Client: The target is 1,4-dihydroxy-2-naphthoyl-CoA hydrolase from Pseudobacteriovorax antillogorgiicola.

Target sequence: MAFFTRLETLKAKLNMNQIHEKFCPKVDEFIGFQITDFREEDRSVVGRLVVSDHNTQPFGLLHGGVSCLVAESIASMAANFSVAEDQAAVGQSLTANHIRSARAGDEITVTARNVHSGNRSQVWNVDLTRGDDLISQVILTISIISKK

Starting minibinder: MTESFKKFLAKFEVVEEKRVILPSEETDGDDEYLSYLAFSPRFNRYFFLAYQVQTGRWSAEDLSR

In silico complex, binder last:
């Protein structure tokens, strides 16, 4: 992973004072989810989620609804980079299987992989993992619609 | 530059581009990178993009917080 280990060095050479934010806070930021990598070689997008008080259910386990939210967020963003400028990719349906629990302090890798790309729809598989352990698997159908 | 990265990069307004040369970890030569601070009009967000010239590998990171 020589390329990925160099990313912080590469990023440090850019002047981040040029960033001019115009957006309202987004739900991804509130729950602590971050997309870290778009990988061309296997058509995937990777993100990172640290389990914390902002994304846990009352017993301190990662909330299954947050897992679904994160999965839809990463798949929708990935799909929206693949569609034409006059189109939008929007979530149509998802099915989630919550296999293992995760607790505060656990670092979750979120990997979205394209299963199908058609003219009107896409299918994405999203795995949430802690190391090699599968936490949740989500299959999403994304609709491609015209923008006004 | 690979066609896939060209198409991806074309979706952004480039704010800053840096060419970075680092020693190769696998050979006696150098690895050459293109680093970008880029703005996505579609998402109204800034991204860090990195492209490795020798391999065609690239990544993108959402910089919004």
């Amino acid at each position: 992973m020589a390329f990925f280990t160099r990313l912080e060095t590469l990023k440090a050479k850019l002047n981040m004072n040029q960033i001019h934010e115009k957006f309202c806070p987004k739900v991804d930021e509130f729950i602590g989810f971050q997309i870290t990598d778009f990988r061309e070689e296997d058509r995937s997008v990777v993100g990172r989620l640290v389990v914390s008080d902002h994304n846990t259910q009352p017993f301190g386990l990662l909330h299954g609804g947050v897992s679904c939210l994160v999965a839809e967020s990463i798949a929708s963003m990935a799909a929206n980079f693949s569609v034409a400028e006059d189109q939008a990719a929007v979530g149509q349906s998802l099915t989630a299987n919550h296999i293992r629990s995760a607790r505060a302090g656990d670092e979750i890798t979120v990997t979205a992989r394209n299963v199908h790309s058609g003219n009107r729809s896409q299918v994405w598989n999203v795995d949430l993992t802690r190391g090699d352990d599968l936490i949740s698997q989500v299959i999403l159908t994304i609709s491609i619609i015209s923008k006004k | 530059m690979t066609e896939s990265f060209k198409k991806f990069l074309a979706k952004f307004e480039v704010v800053e581009e840096k060419r970075v040369i680092l020693p190769s970890e696998e050979t006696d030569g150098d690895d050459e990178y293109l680093s970008y601070l880029a703005f996505s009009p579609r998402f109204n967000r800034y991204f860090f993009l990195a492209y490795q010239v020798q391999t065609g590998r690239w990544s993108a990171e959402d910089l919004s917080r």

Consultant: Every structure here is computed rather than measured, and so is every verdict on binding.

Client: Round one changes the binder's glutamate 16 to glutamine, serine 35 to valine and asparagine 44 to phenylalanine. What happens?

Consultant: Predicted binding is improved, and this becomes the running best. In the first strand, Gln16 keeps the glutamate's hydrogen bonds to the target's Asn15 backbone and Gln18. In the second, Val35 reaches the target's Leu10 as well as Leu14. In the third, Phe44 rests against the target's Phe23, which asparagine only grazes. Added nonpolar contact plausibly helps, but no single mutation can take the credit.

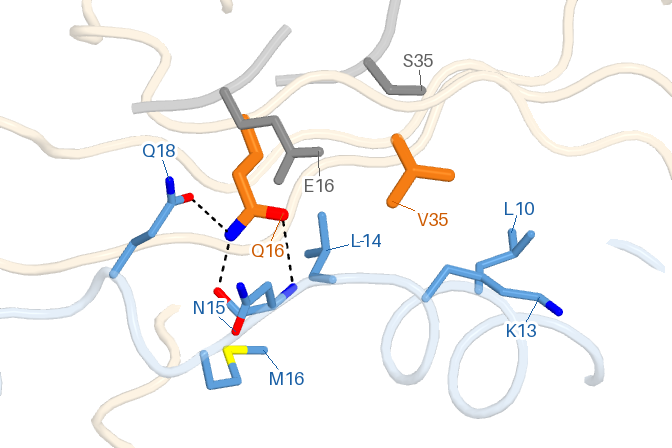
Glutamate 16 to glutamine and serine 35 to valine near the target's Leu10, Leu14, Asn15 and Gln18, with old side chains gray, new ones orange and target residues blue. Dashes in these pictures mark polar contacts in a single prediction; only those that persist from model to model count as bonds in the text.

Client: What about valine 35 to isoleucine?

Consultant: Predicted affinity is far lower, with no reliable placement of the binder, so valine stays. It fits against the target's Leu10 and Leu14, where one more carbon may be too much.

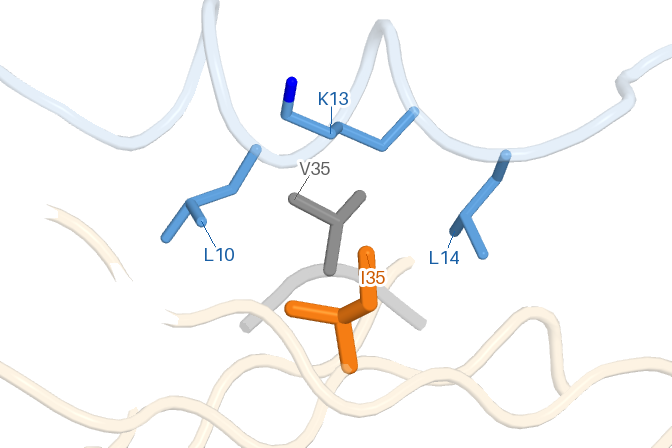
Valine 35 to isoleucine, beside the target's Leu10 and Leu14.

Client: And phenylalanine 48 to tyrosine?

Consultant: That is predicted to be advantageous, and it joins the running best. This third-strand ring still lies against the target's Leu7, Leu10, Lys11 and Leu14, while the new hydroxyl hydrogen-bonds to the backbone of Leu7 and Lys11. The likely benefit is a polar anchor that preserves the packing.

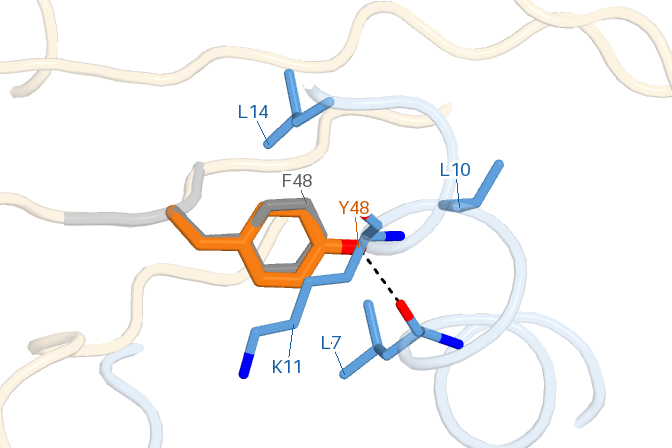
Phenylalanine 48 to tyrosine, among the target's Leu7, Leu10, Lys11 and Leu14.

Client: How do glutamate 25 to glutamine and serine 64 to valine fare?

Consultant: The pair is predicted to be severely damaging and is dropped. In the running best, these loop residues touch the target's Ala2 and Cys24, respectively. The variant has no dependable bound model, and those modest contacts do not explain why.

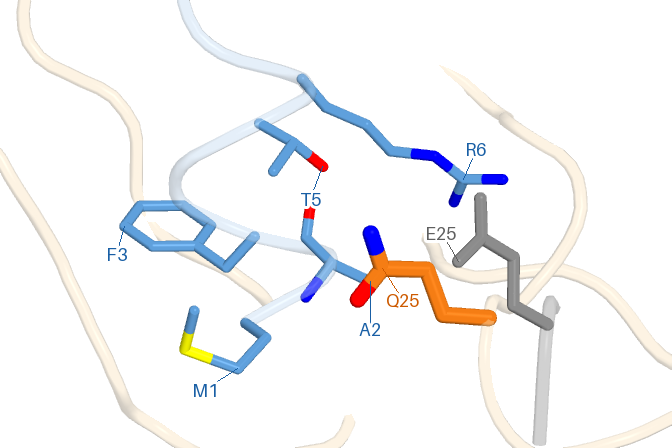
Glutamate 25 to glutamine, near the target's Ala2 and Arg6.

Client: Take leucine 22 to alanine, leucine 37 to arginine and tyrosine 46 to lysine.

Consultant: This variant is far inferior by the score, has no trustworthy pose and is set aside. The binder's Leu22 normally meets the target's Arg6, Leu37 covers Leu14 and Ile19, and Tyr46 lies on Ile19 and Phe23 while bonding to the His20 backbone. Putting positive charges against that largely greasy surface may be costly.

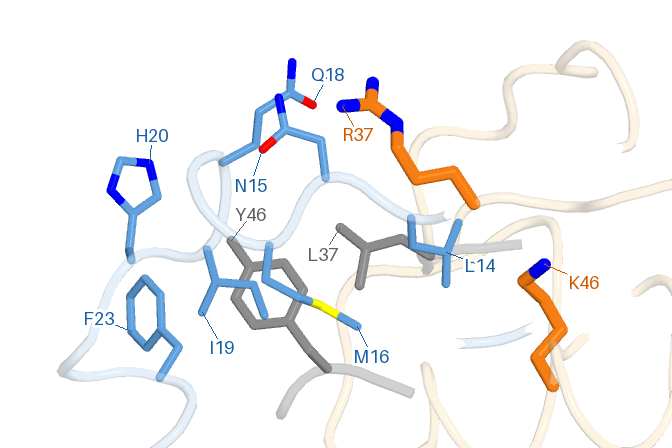
Tyrosine 46 to lysine and leucine 37 to arginine, near the target's Leu14, Ile19, His20 and Phe23.

Client: What does tyrosine 33 to glutamine do?

Consultant: It is predicted to bind much more weakly, so tyrosine remains. From the second strand, the ring spans the target's Phe3, Arg6 and Leu10, and the residue hydrogen-bonds to Arg6. The variant cannot be placed reliably, probably because glutamine lacks that broad, flat surface.

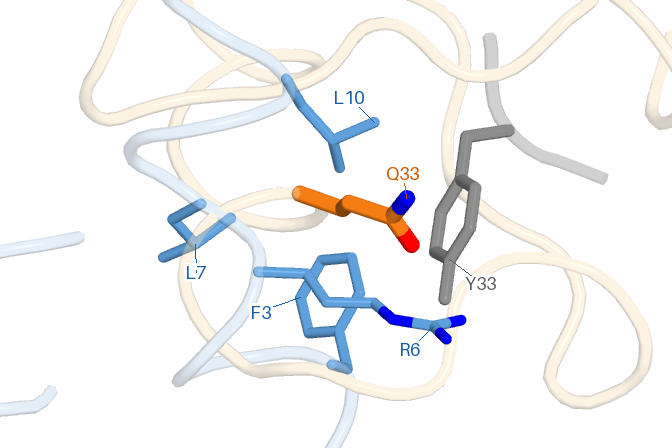
Tyrosine 33 to glutamine, beside the target's Phe3, Arg6 and Leu10.

Client: Now phenylalanine 39 to tyrosine, tryptophan 58 to tyrosine and leucine 63 to glutamate?

Consultant: Predicted binding is sharply reduced, the pose becomes uncertain, and none is kept. The binder's Phe39 contacts the target's Phe23, Trp58 lies along the strand from Ile35 to Phe38, and Leu63 meets Met16. A smaller ring at 58 or a charge at 63 could weaken that packing.

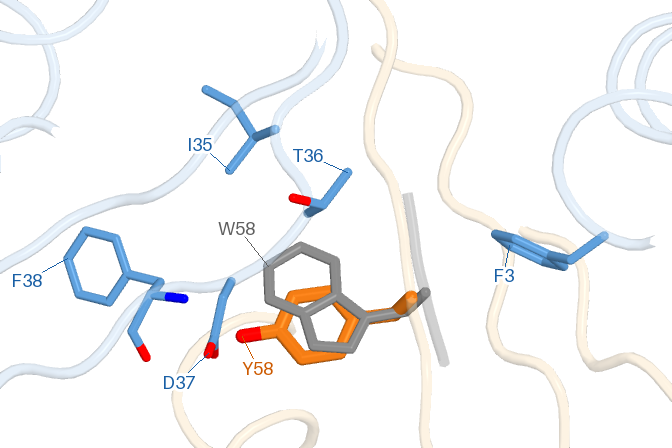
Tryptophan 58 to tyrosine, along the target's Ile35, Thr36, Asp37 and Phe38.

Client: How about phenylalanine 44 to arginine with glutamate 61 to aspartate?

Consultant: Predicted affinity is much lower, with no convincing complex, and the running best stands. Arginine removes the ring that meets the target's Phe23. The binder's Glu61, in the fourth strand, forms a salt bridge with the target's Lys11, which the shorter aspartate might struggle to reach.

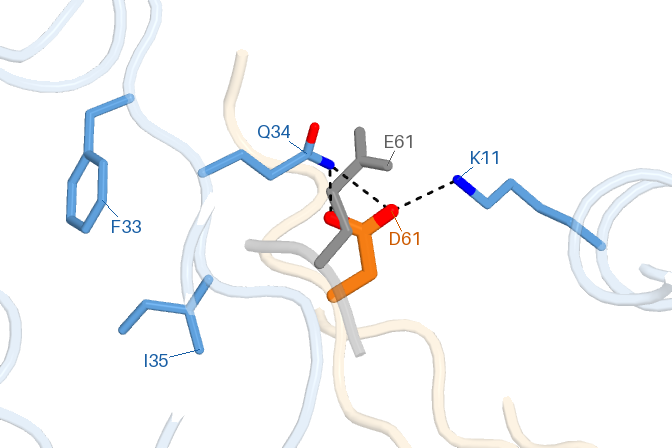
Glutamate 61 to aspartate, near the target's Lys11 and Gln34.

Client: And lysine 7 to arginine with aspartate 62 to glutamate?

Consultant: This design is predicted to bind more tightly and becomes the running best. On the binder's helix, Lys7 only brushes the target's Glu40, whereas Arg7 forms a salt bridge with Glu41. In the fourth strand, Asp62 has no steady partner, but Glu62 reaches the target's Phe30. Nearby, the binder's Glu61 gains a hydrogen bond to the target's Gln34. Longer reach may help at either mutated position.

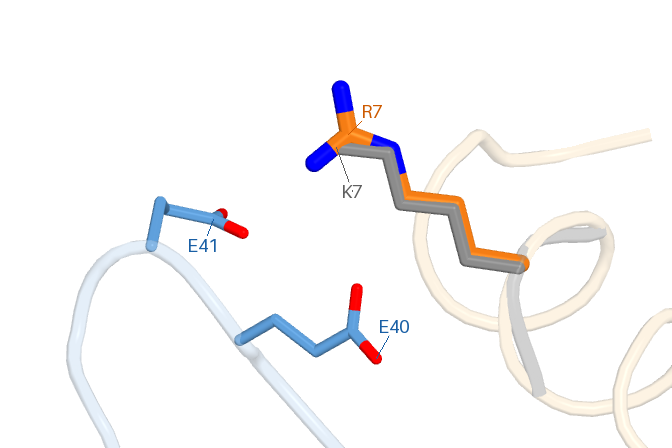
Lysine 7 to arginine, beside the target's Glu40 and Glu41.

Client: What comes of glutamate 25 to aspartate, phenylalanine 39 to methionine and arginine 42 to phenylalanine?

Consultant: They are predicted to be highly damaging, give no reliable pose and are discarded. By now the binder's Glu25 pairs with the target's Arg6, and Phe39 still touches Phe23. The binder's loop residue Arg42 hydrogen-bonds to the target's backbone at Asn80 and Val83, which a phenyl ring cannot do. Any of these changes could matter.

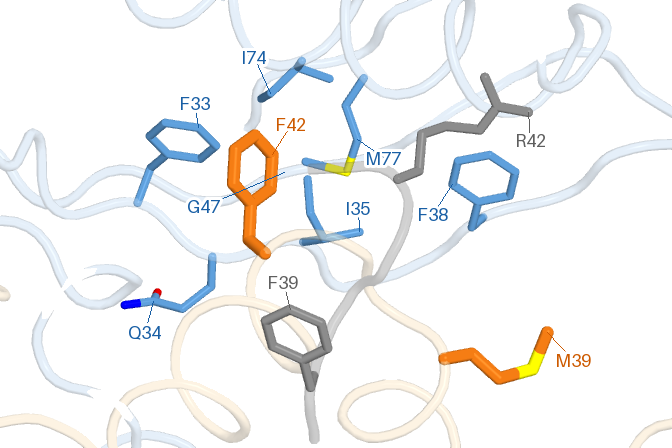
Arginine 42 to phenylalanine and phenylalanine 39 to methionine, with the target's Phe33, Ile35, Phe38 and Met77.

Client: Suppose we take valine 20 to isoleucine and arginine 42 to tyrosine.

Consultant: Predicted binding is greatly reduced, so neither carries forward. The binder's Val20 sits against the target's Leu10 and Lys13, where isoleucine could crowd. Tyrosine may be unable to reproduce the backbone bonds of the binder's Arg42, though no dependable pose exists to check.

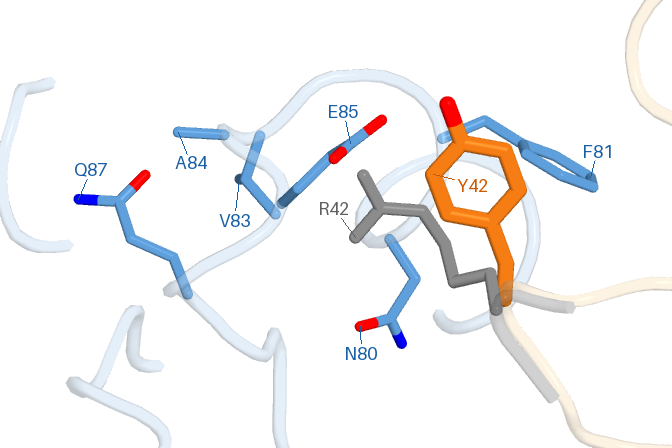
Arginine 42 to tyrosine, near the target's Asn80, Phe81 and Val83.

Client: What about phenylalanine 39 to isoleucine, phenylalanine 44 to tyrosine and tyrosine 48 to phenylalanine?

Consultant: The combination is far inferior by the score and is dropped. Ile39 and Tyr44 both still touch the target's Phe23. Phe48 keeps its packing but loses the hydrogen bonds to the target's Leu7 and Lys11, and the binder's Glu62 and Ser64 leave the target's Phe30. Round three suggests the missing hydroxyl contributes, though it need not explain the whole fall.

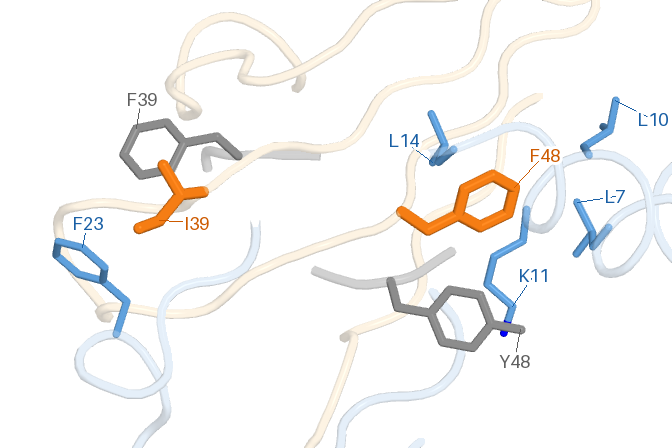
Tyrosine 48 to phenylalanine and phenylalanine 39 to isoleucine, with the target's Leu7, Lys11 and Phe23.

Client: Leucine 63 to methionine on its own?

Consultant: Predicted affinity is far lower and the binder's placement is uncertain, so leucine stays. Its branched shape may suit the target's Met16 better than a flexible chain does, but that contact hardly explains so large an effect.

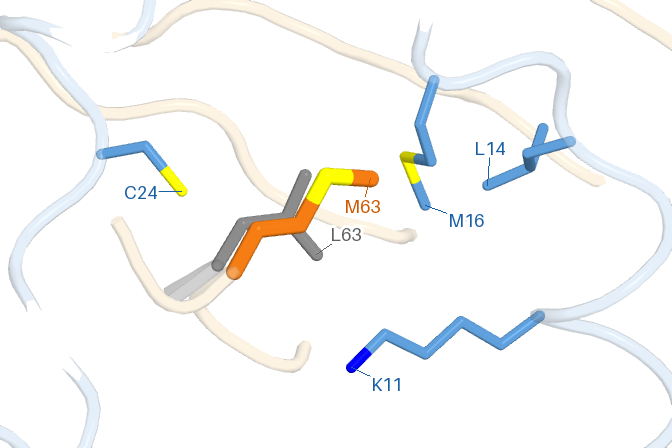
Leucine 63 to methionine, near the target's Met16.

Client: How do valine 20 to lysine, aspartate 31 to serine and phenylalanine 44 to valine do?

Consultant: The variant is predicted to bind far more weakly, lacks a credible pose and is left behind. Lysine brings a positive charge near the target's Lys13, serine cannot keep the aspartate's salt bridge to the target's Arg6, and valine offers its Phe23 less surface. Their effects cannot be separated.

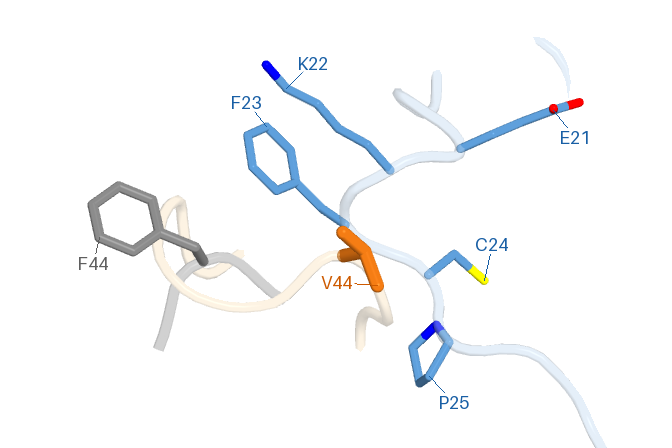
Phenylalanine 44 to valine, beside the target's Phe23.

Client: And glutamine 16 to phenylalanine?

Consultant: It is predicted to be very damaging, with no reliable complex, and glutamine is retained. Both glutamate and glutamine here hydrogen-bond to the target's Asn15 backbone and Gln18. A phenyl side chain cannot, which probably accounts for the loss.

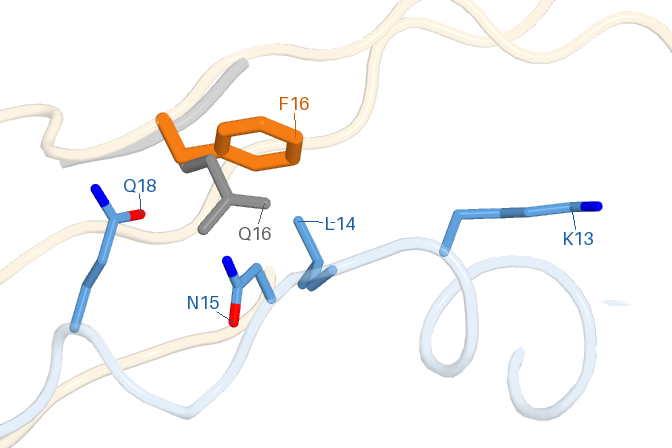
Glutamine 16 to phenylalanine, near the target's Leu14, Asn15 and Gln18.

Client: What does glutamate 62 to leucine give?

Consultant: Predicted binding is essentially unchanged, and the running best keeps glutamate. Leucine trades the target's Phe30 for its Asp28, Ile31 and Met77, while the binder's Glu61 loses its salt bridge to the target's Lys11. Gains and losses may roughly cancel.

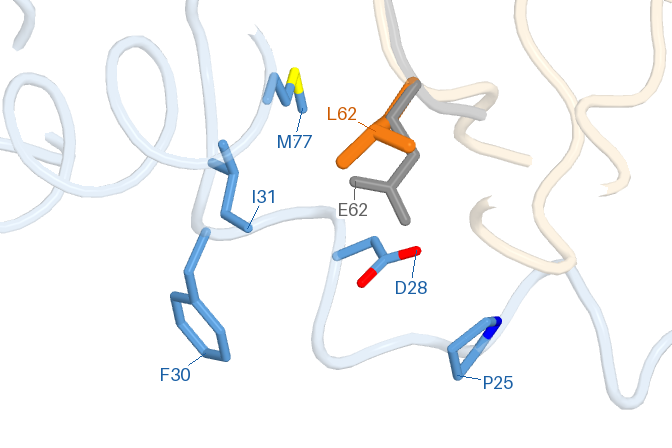
Glutamate 62 to leucine, among the target's Asp28, Phe30, Ile31 and Met77.

Client: Then tyrosine 36 to histidine with glutamate 62 to aspartate?

Consultant: Predicted affinity is much lower, no pose is dependable, and both are dropped. The binder's Tyr36 only skims the target's Leu14, and aspartate may fall short of the target's Phe30. Since earlier designs dock with Asp62, these contacts leave the size of the loss unexplained.

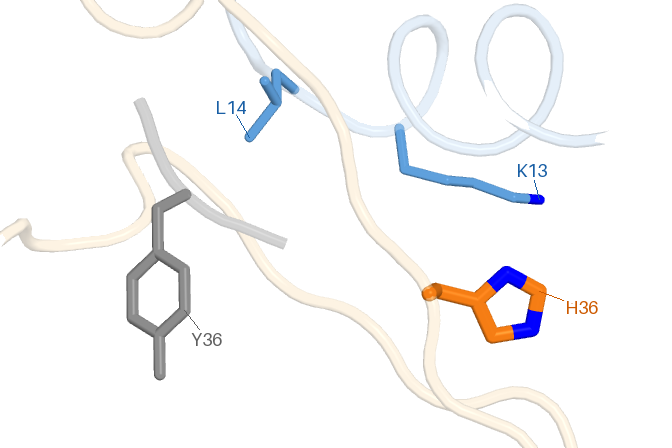
Tyrosine 36 to histidine, near the target's Lys13 and Leu14.

Client: Consider leucine 37 to isoleucine, arginine 45 to asparagine and tyrosine 48 to threonine.

Consultant: Predicted binding is heavily reduced, with no convincing pose, so the running best holds. Threonine is probably too small to replace the tyrosine's packing and backbone bonds around the target's Leu7 and Lys11. Isoleucine also reshapes the contact with the target's Leu14 and Ile19, while the binder's Arg45 has only glancing contacts to lose.

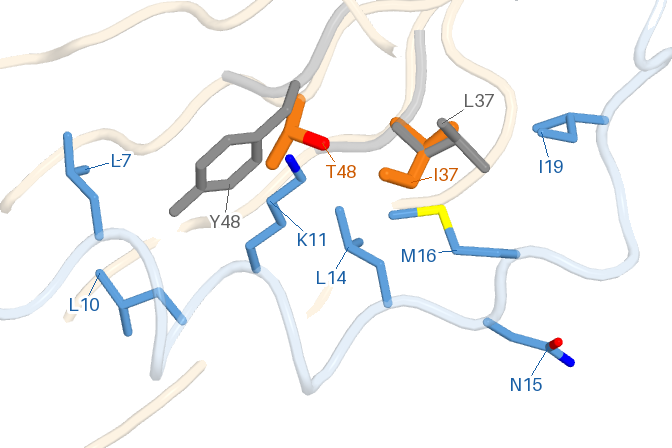
Tyrosine 48 to threonine and leucine 37 to isoleucine, with the target's Leu7, Lys11, Leu14 and Ile19.

Client: What about glutamine 16 to phenylalanine, valine 35 to methionine and arginine 42 to tryptophan?

Consultant: This is far inferior by the score, cannot be placed reliably and is not kept. Phe16 is already predicted to be damaging alone. Methionine may also crowd the target's Leu10 and Leu14, and tryptophan is unlikely to match arginine's bonds to the target's Asn80 and Val83.

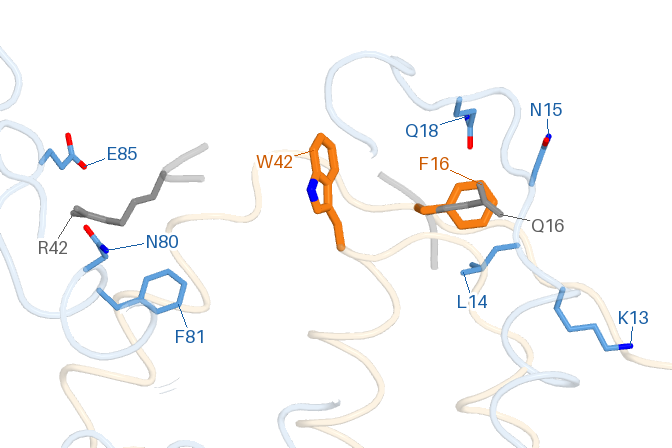
Arginine 42 to tryptophan and glutamine 16 to phenylalanine, with the target's Asn15, Gln18, Asn80 and Phe81.

Client: Which design is best overall?

Consultant: The one from round nine, carrying Arg7, Gln16, Val35, Phe44, Tyr48 and Glu62. Its interface is modelled with confidence, and it is predicted to bind far more tightly than the start.

Final sequence: MTESFKRFLAKFEVVQEKRVILPSEETDGDDEYLVYLAFSPRFFRYFYLAYQVQTGRWSAEELSR

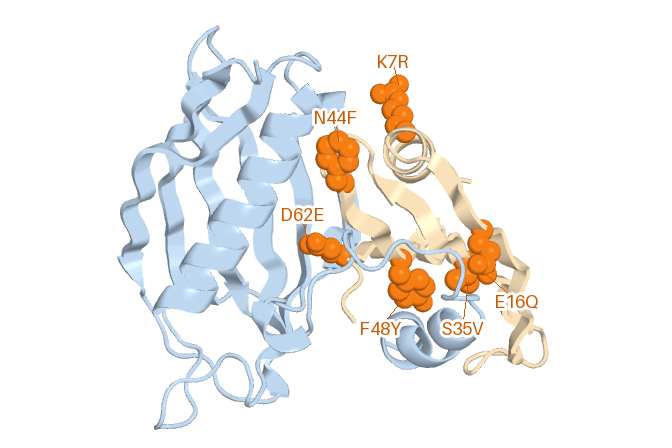
The whole final complex, with the target pale blue, the binder pale orange and side chains that differ from the start as orange spheres.

Client: So what does this target want from a binder?

Consultant: The predictions favor closely fitted nonpolar side chains against the target's Phe3, Leu7, Leu10 and Leu14, with well-placed hydrogen bonds. Single mutations give the clearest evidence: tyrosines at binder positions 33 and 48, valine at 35, a hydrogen-bonding residue at 16, and leucine at 63 against the target's Met16.

Combined mutations suggest, less firmly, Leu37 and rings at 39, 44 and 46 for the target's Ile19 and Phe23 patch, and Trp58 along its Ile35 strand. They also favor Arg42 for the target's backbone near Asn80, Arg7 opposite its Glu41, and acids facing its Arg6 and Lys11. Binder position 62 accepts glutamate or leucine.

The predictions argue against extra bulk at 35, losing the rings at 33 or 48, charges on the greasy patches, and aromatic replacements at 16 or 42. Even conservative swaps can be predicted to cost a great deal, so shape appears to matter as much as chemical class.